Mutating a minibinder against CheW

A lysine in a surface loop gives this site on CheW, a chemotaxis protein from Leptospiraceae, its most distinctive feature: a positive charge beside a patch of hydrophobic side chains. The structures here are predicted, and every effect on binding is a computational judgment of the modelled interface, with nothing measured.

Target: MSSEIDHQYILFSLGDEEYAIPISLVDEIIKIHNLIRIPKAKTYFAGIMDIRGKVVKMVDLAIKLTVPREGEMAYDRAIVVKVSGQSVGIIVDKVANVVLFPPESINPPPPSVKGISGRYITGIGKKDDRFIIIIDVEKILGTEELTELGNNVG

Starting binder, 77 residues: NEEEEKYSERFLEQVLELLQEIVLEIPEDEEESEEEIKEVARELIDIASELFITNGKSELYQEFLDFLEENGLIPPQ

A model of the two together, with the target as the first chain:
């Protein structure tokens, strides 16, 4: 069996751009409802949700990465990822599908892409003549971000 | 329906812990005015009231108010 299955990514959109993260980081994809907003939090901290009795921090990924959006944003879907032993929900505009990016199809990250620092980018994948930004969600949601609002959600 | 429990006690207890952590971080923000700190405290109290009182957990609400008092964000009752 080839190891190409280990190169699977979840494709999603923020604004006009397509992004991907490794499927190995994903616990589940959820629909957002009953989001509890927290005052004085960083703007990218959208609030918390109750997921099976656990508090899960919800991050507006477009705000965190400074990706522009058109119009008023209604939160619809989130990808729950595991980072440093904690589950965090990343809010995205649309979840698409799983794609395969063999290593040879991934270009090294540039210094920045669309205003996003290259330190947050694992690489650039290509699918059907479209470029897809593969982001390092573990660096984006590192221990520093979790510590600023509390470091152990459950 | 105000008497209907929406959230488990386990979840609400974790929310209390989160709110307490936020309170502990407020004094570390040297750029905040006293008025801004008071507004944050009022907003936290509103959240605690909506979550704890409406879900029949008034003891968690009182525990949070006691915590605010201990940290100087509200006056003694």

The binder's first helix lays F11 and L18 against the hydrophobic patch, while its second runs past target P39 and that lysine, K40. Each design is compared with the working design, the best so far, which is initially the starting binder. All mutations are in the binder.

1. F11Y with E21T is predicted to bind worse. F11 sat against target I36, M49, D50, G53 and V55, and E21 against G150, but the variant cannot be placed reliably. A hydroxyl may be hard to accommodate in the ring's largely nonpolar seat, though E21T could contribute.

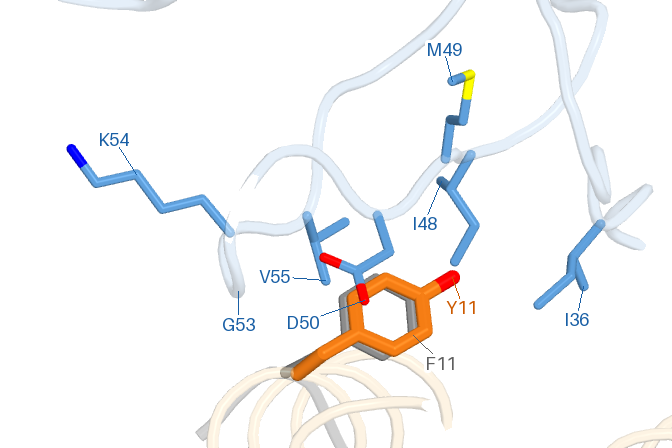
F11Y near target I36, M49 and V55, with the old side chain gray, the new one orange and target residues blue. Throughout, dashed lines are the polar contacts of just the one model drawn; a bond that most other predictions lack is treated as absent in the text.

2. R10K with L44E ranks lower. Position 10 leaves the like-charged target K54 and only grazes G53. E44 keeps the leucine's contact with target P39 and forms a salt bridge to K40, as does binder E43, while E32 loses its own. These pairings look helpful, so the contacts leave the decline unexplained.

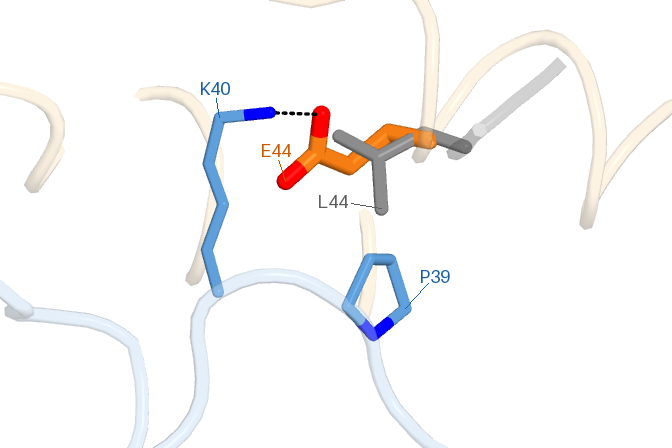
L44E beside target P39 and K40.

3. K6R, L18V and E25A leave predicted binding about the same. Position 6 has no steady contact either way, and A25 gives up a marginal one. The shorter V18 loosens its hold on target I48, but binder V15 now meets that residue, perhaps compensating.

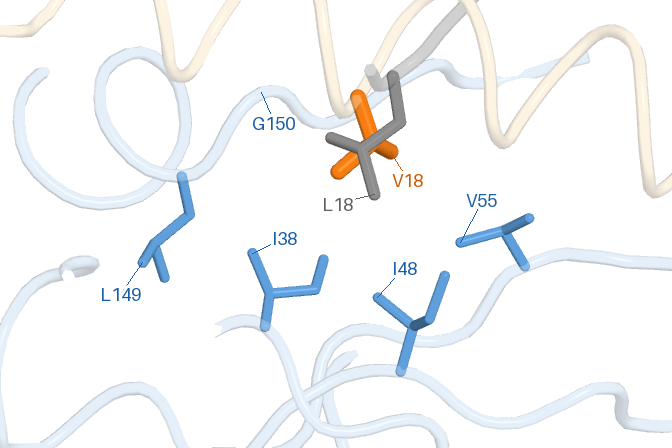
L18V with target I38, I48 and V55.

4. E21W with E32L ranks about level. The tryptophan lies against target E148 and L149 instead of G150, and L32 loses the salt bridge to target K40. Either the effects cancel or neither matters much.

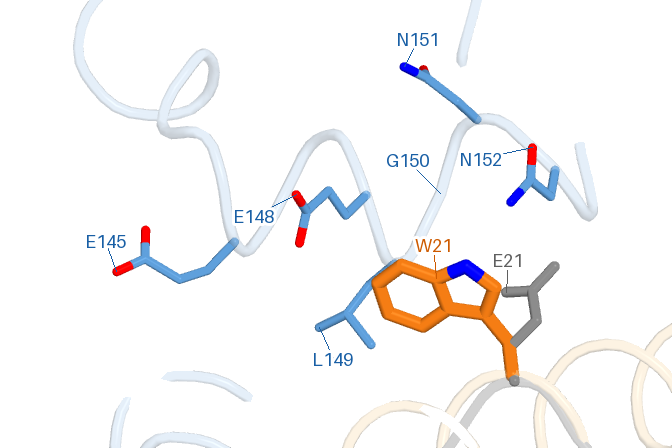
E21W near target E148, L149 and G150.

5. E32Q with V40P is computed to be roughly neutral. Q32 drifts off the target, while the proline touches target K40 as the valine did. Again, the salt bridge from binder E32 looks dispensable.

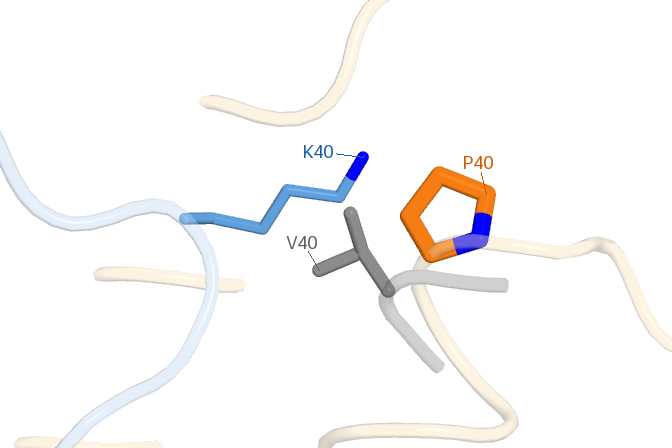
Binder V40P beside target K40.

6. With Y7R and V40I, predicted binding is weaker. Y7 rested on target I36 and D50, and binder V40 on target K40; the new pose is uncertain. Arginine could in principle pair with D50, but may replace the ring's broad surface poorly.

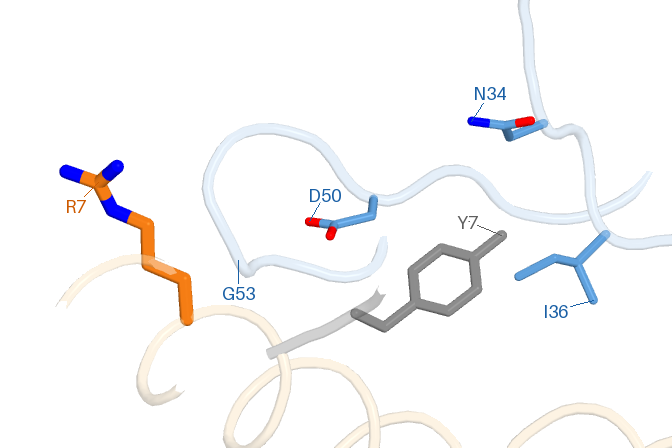
Y7R laid onto the earlier pose, near target I36 and D50.

7. F11Q with Q14F is predicted to bind far worse, and no dependable pose emerges. The swap removes both the ring over target I36 and M49 and the amide that hydrogen-bonded to the backbone of G53 and V55. Phenylalanine cannot make those bonds, and either loss could be costly.

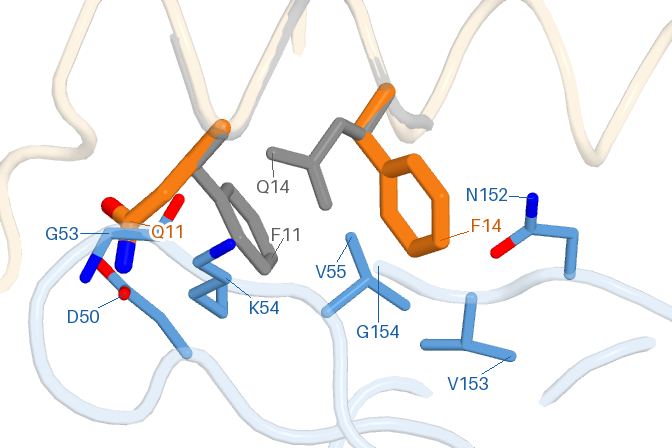
F11Q and Q14F laid onto the earlier pose, near target G53, K54 and V55.

8. F11A, E32K and L51V rank far lower, with the binder's position unresolved. Both F11 and L51 covered target I36, so shrinking them probably strips away hydrophobic contact. K32 also puts a positive charge where glutamate paired with target K40.

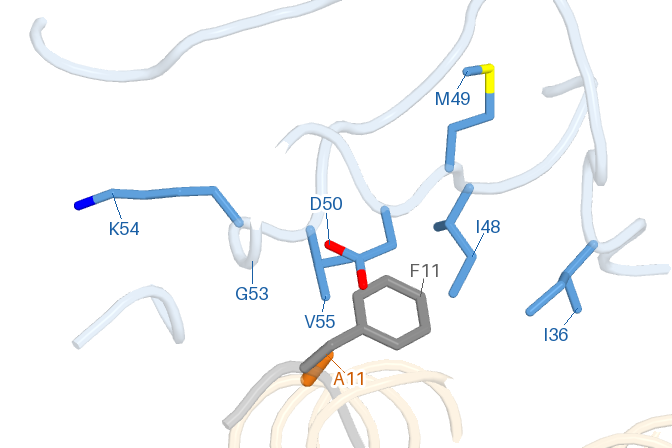
F11A with target I36, M49 and V55.

9. Q14N with L18V is computed to be unfavorable, leaving the pose in doubt. Since L18V was tolerated in design 3, albeit with other partners, suspicion falls on Q14N. Asparagine keeps the amide but is one carbon shorter, perhaps too short to reach the target backbone at G53 and V55.

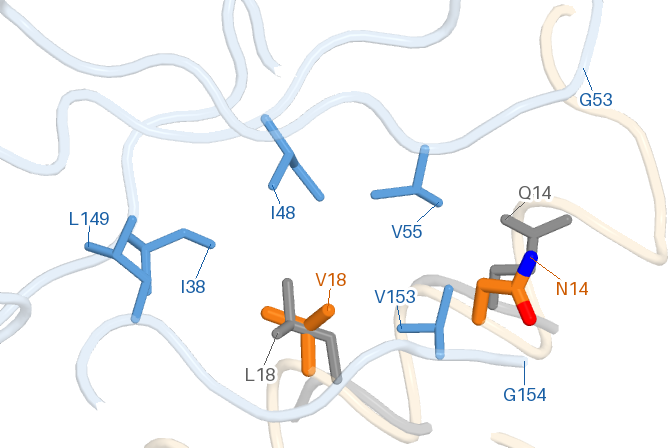
Q14N and L18V near target I48, G53 and V55.

10. Predicted binding is much weaker with V40F, L44Q and L51W. The original side chains met target K40, P39 and I36, respectively, and the variant finds no reliable placement. Large rings may crowd this face of the second helix, but the mutations cannot be separated.

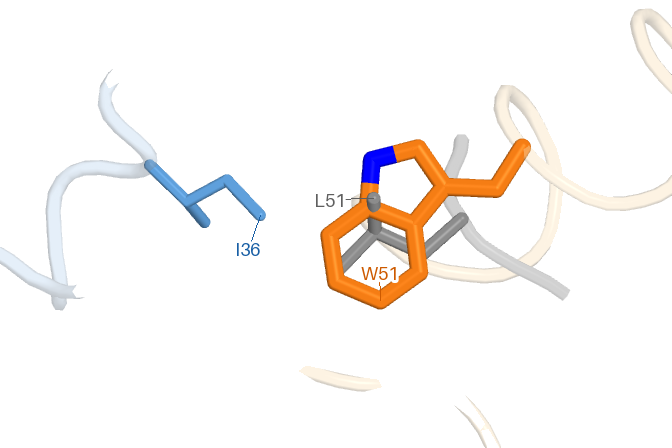
L51W beside target I36.

11. E21N with L51F ranks far lower, again without a trustworthy pose. Position 21, beside target G150, accepted tryptophan in design 4, so the likelier cause is replacing the leucine against target I36 with a rigid ring.

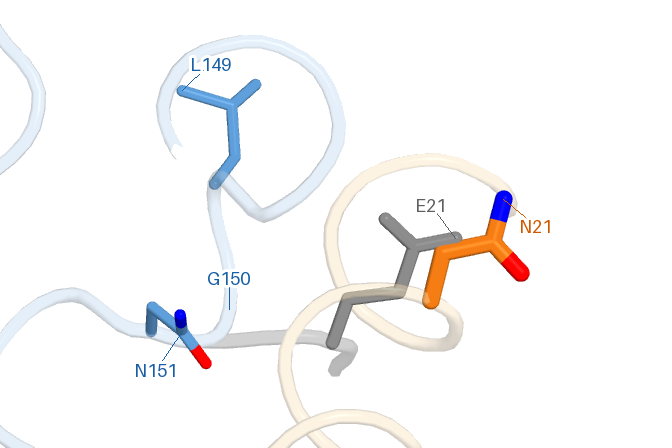
E21N near target L149, G150 and N151.

12. E21M with L51Y is predicted to bind far worse. The new contacts are uncertain, but every aromatic at 51 has now accompanied a large drop, as has the smaller valine. Target I36 seems to suit leucine's particular size and shape.

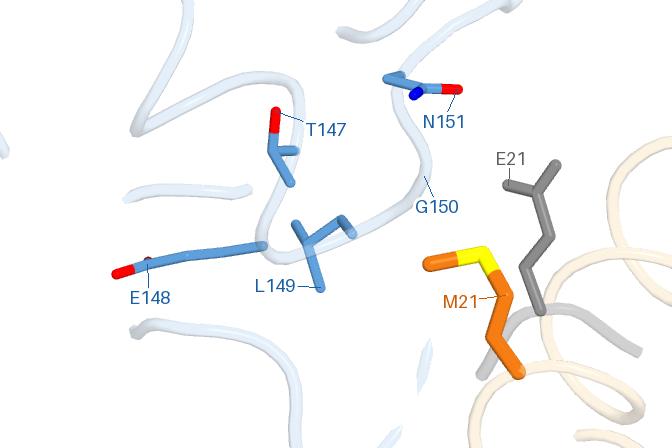
E21M laid onto the earlier pose, near target E148, L149 and G150.

13. Y7R with R10W is computed to be strongly unfavorable, and the binder has no settled position. Tryptophan removes the like charge near target K54 but adds bulk, while Y7R again takes the ring off target I36 and D50. The larger drop than in design 6 hints that W10 carries its own cost.

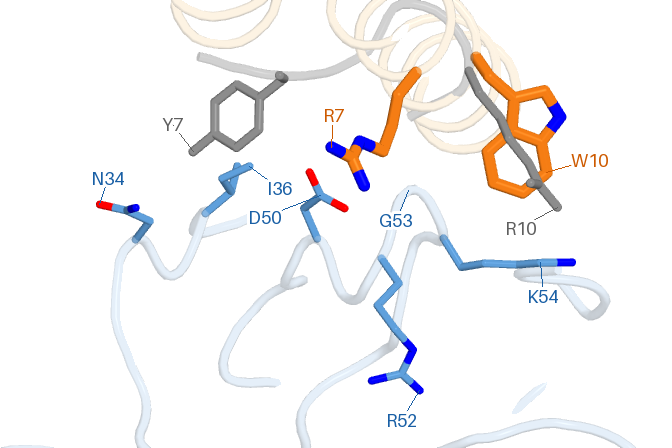
Y7R and R10W laid onto the earlier pose, near target I36, D50 and K54.

14. With E5Y and L18F, predicted binding is stronger. Where leucine met target I48, F18 also reaches I38, F45, K57 and E148, and binder I22 gains contact with L149. Position 5 has no steady contact before or after, so fuller filling of the hydrophobic patch is the likely explanation, though not isolated. Both mutations enter the working design.

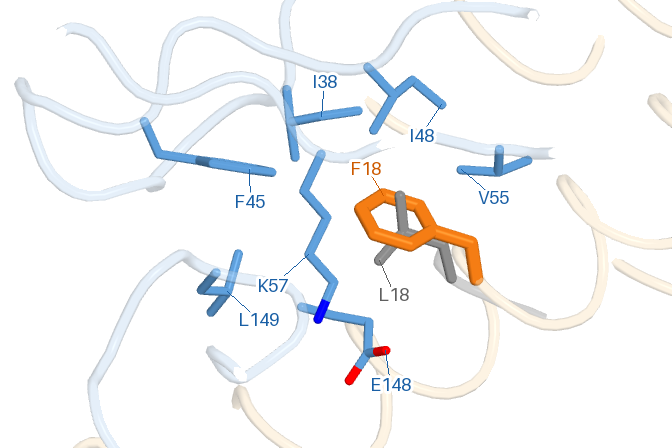
L18F among target I38, F45, I48 and K57.

15. I22K with E32D ranks lower. K22 gains a hydrogen bond to the backbone of target E148 but gives up isoleucine's nonpolar contacts with I38, E148 and L149, and binder F18 slips off K57. D32 loses the salt bridge to target K40. That loss was tolerated before, which points to I22K.

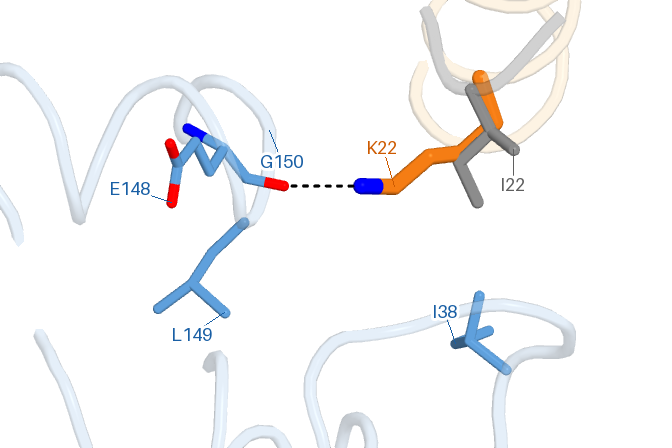
I22K near target I38, E148 and L149.

16. E43A with L51Y is predicted to bind much worse, with no clear pose. Alanine trims a side chain that lay against target P39, but tyrosine in place of the leucine on I36 fits the earlier pattern and may be enough to explain the drop.

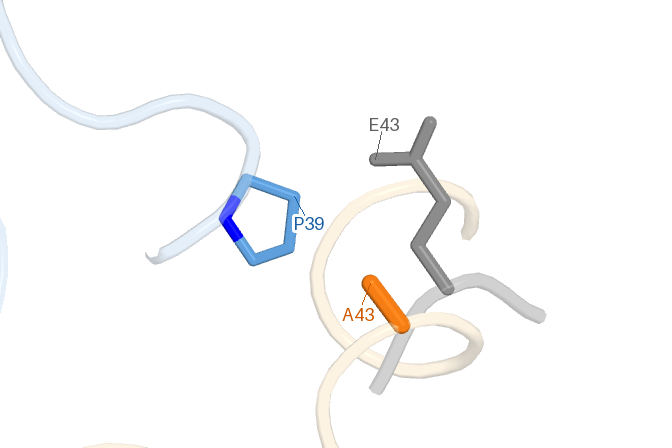
E43A laid onto the earlier pose, beside target P39.

17. K6M, F11V and E21L rank far lower, and the placement is unreliable. In the working design, K6 hydrogen-bonds to target N34 and E21 sits near the like-charged E148. Losing that bond may matter, but the stronger suspect is valine, hydrophobic yet too small to span target I36 to V55 as F11 does.

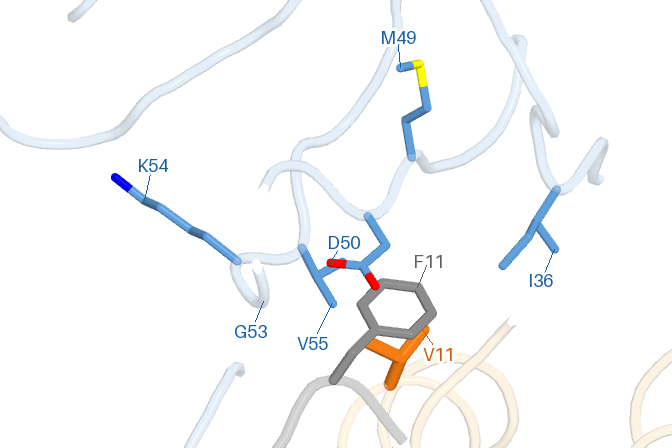
F11V with target I36, M49 and V55.

18. R10S with I47M is computed to be favorable. Serine removes the positive charge beside target K54 and just brushes G53, while binder Q14 now lies against K54. The flexible M47 keeps target P39 and adds I38. Charge relief, closer packing or both could be responsible, and both mutations are carried forward.

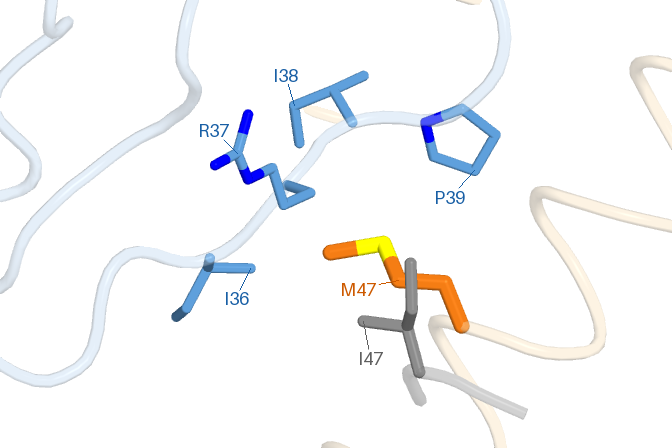
I47M beside target I38 and P39.

19. E25N, E32F and L44R are predicted to bind better. R44 retains the contact with target P39 and hydrogen-bonds to N151 and to the backbone of P39, K40 and G150, linking the lysine's loop to the target's tail. F32 meets target V153 where glutamate had no steady contact, and N25 stays on T147 but loses a backbone hydrogen bond to N151. M47 leaves target I38. The arginine's bonds look like the main gain, though its share is not isolated, and all three mutations are kept.

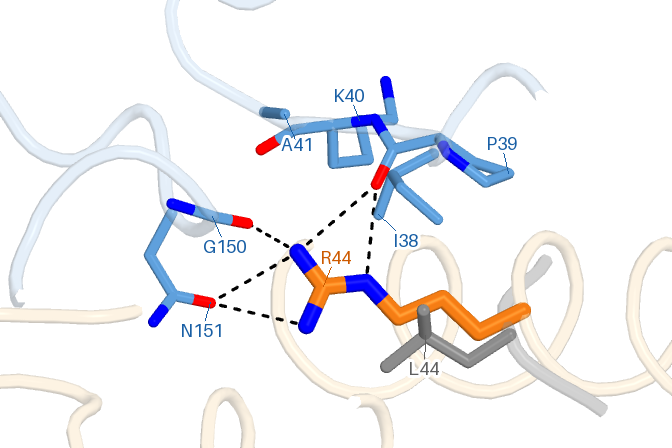
L44R among target P39, K40, G150 and N151.

Design 19 is the best overall, ranking far above the start with a confidently predicted interface. It carries E5Y, R10S, L18F, E25N, E32F, L44R and I47M, and its Y5 now touches target N34 and hydrogen-bonds to D50.

Final binder: NEEEYKYSESFLEQVLEFLQEIVLNIPEDEEFSEEEIKEVARERIDMASELFITNGKSELYQEFLDFLEENGLIPPQ

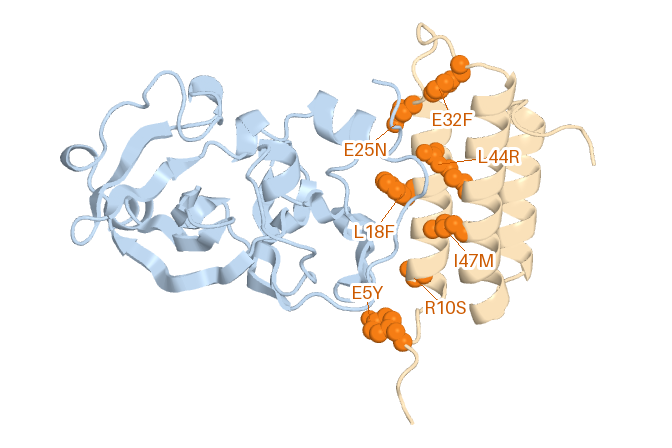
The final complex, with the target pale blue, the binder pale orange and side chains that differ from the start as orange spheres.

For this target, the predictions favor a well-fitted hydrophobic center. Binder F11 covers target I36, M49 and V55, with Y7 and L51 also on I36, while F18 fills the patch around target I38, F45 and I48. Binder position 14 appears to need glutamine's reach to the target backbone at G53, and position 22 a nonpolar side chain.

Around that center, the favored binder has a small polar residue at 10, methionine at 47 against target P39, phenylalanine at 32 against target V153, and arginine at 44 to donate hydrogen bonds to the target's loops. Because mutations came in groups, these individual preferences are inferences. The predictions argue against shrinking F11 or making it polar, putting a ring at 51 or arginine at 7, shortening Q14, and counting on salt bridges to target K40 alone to strengthen binding.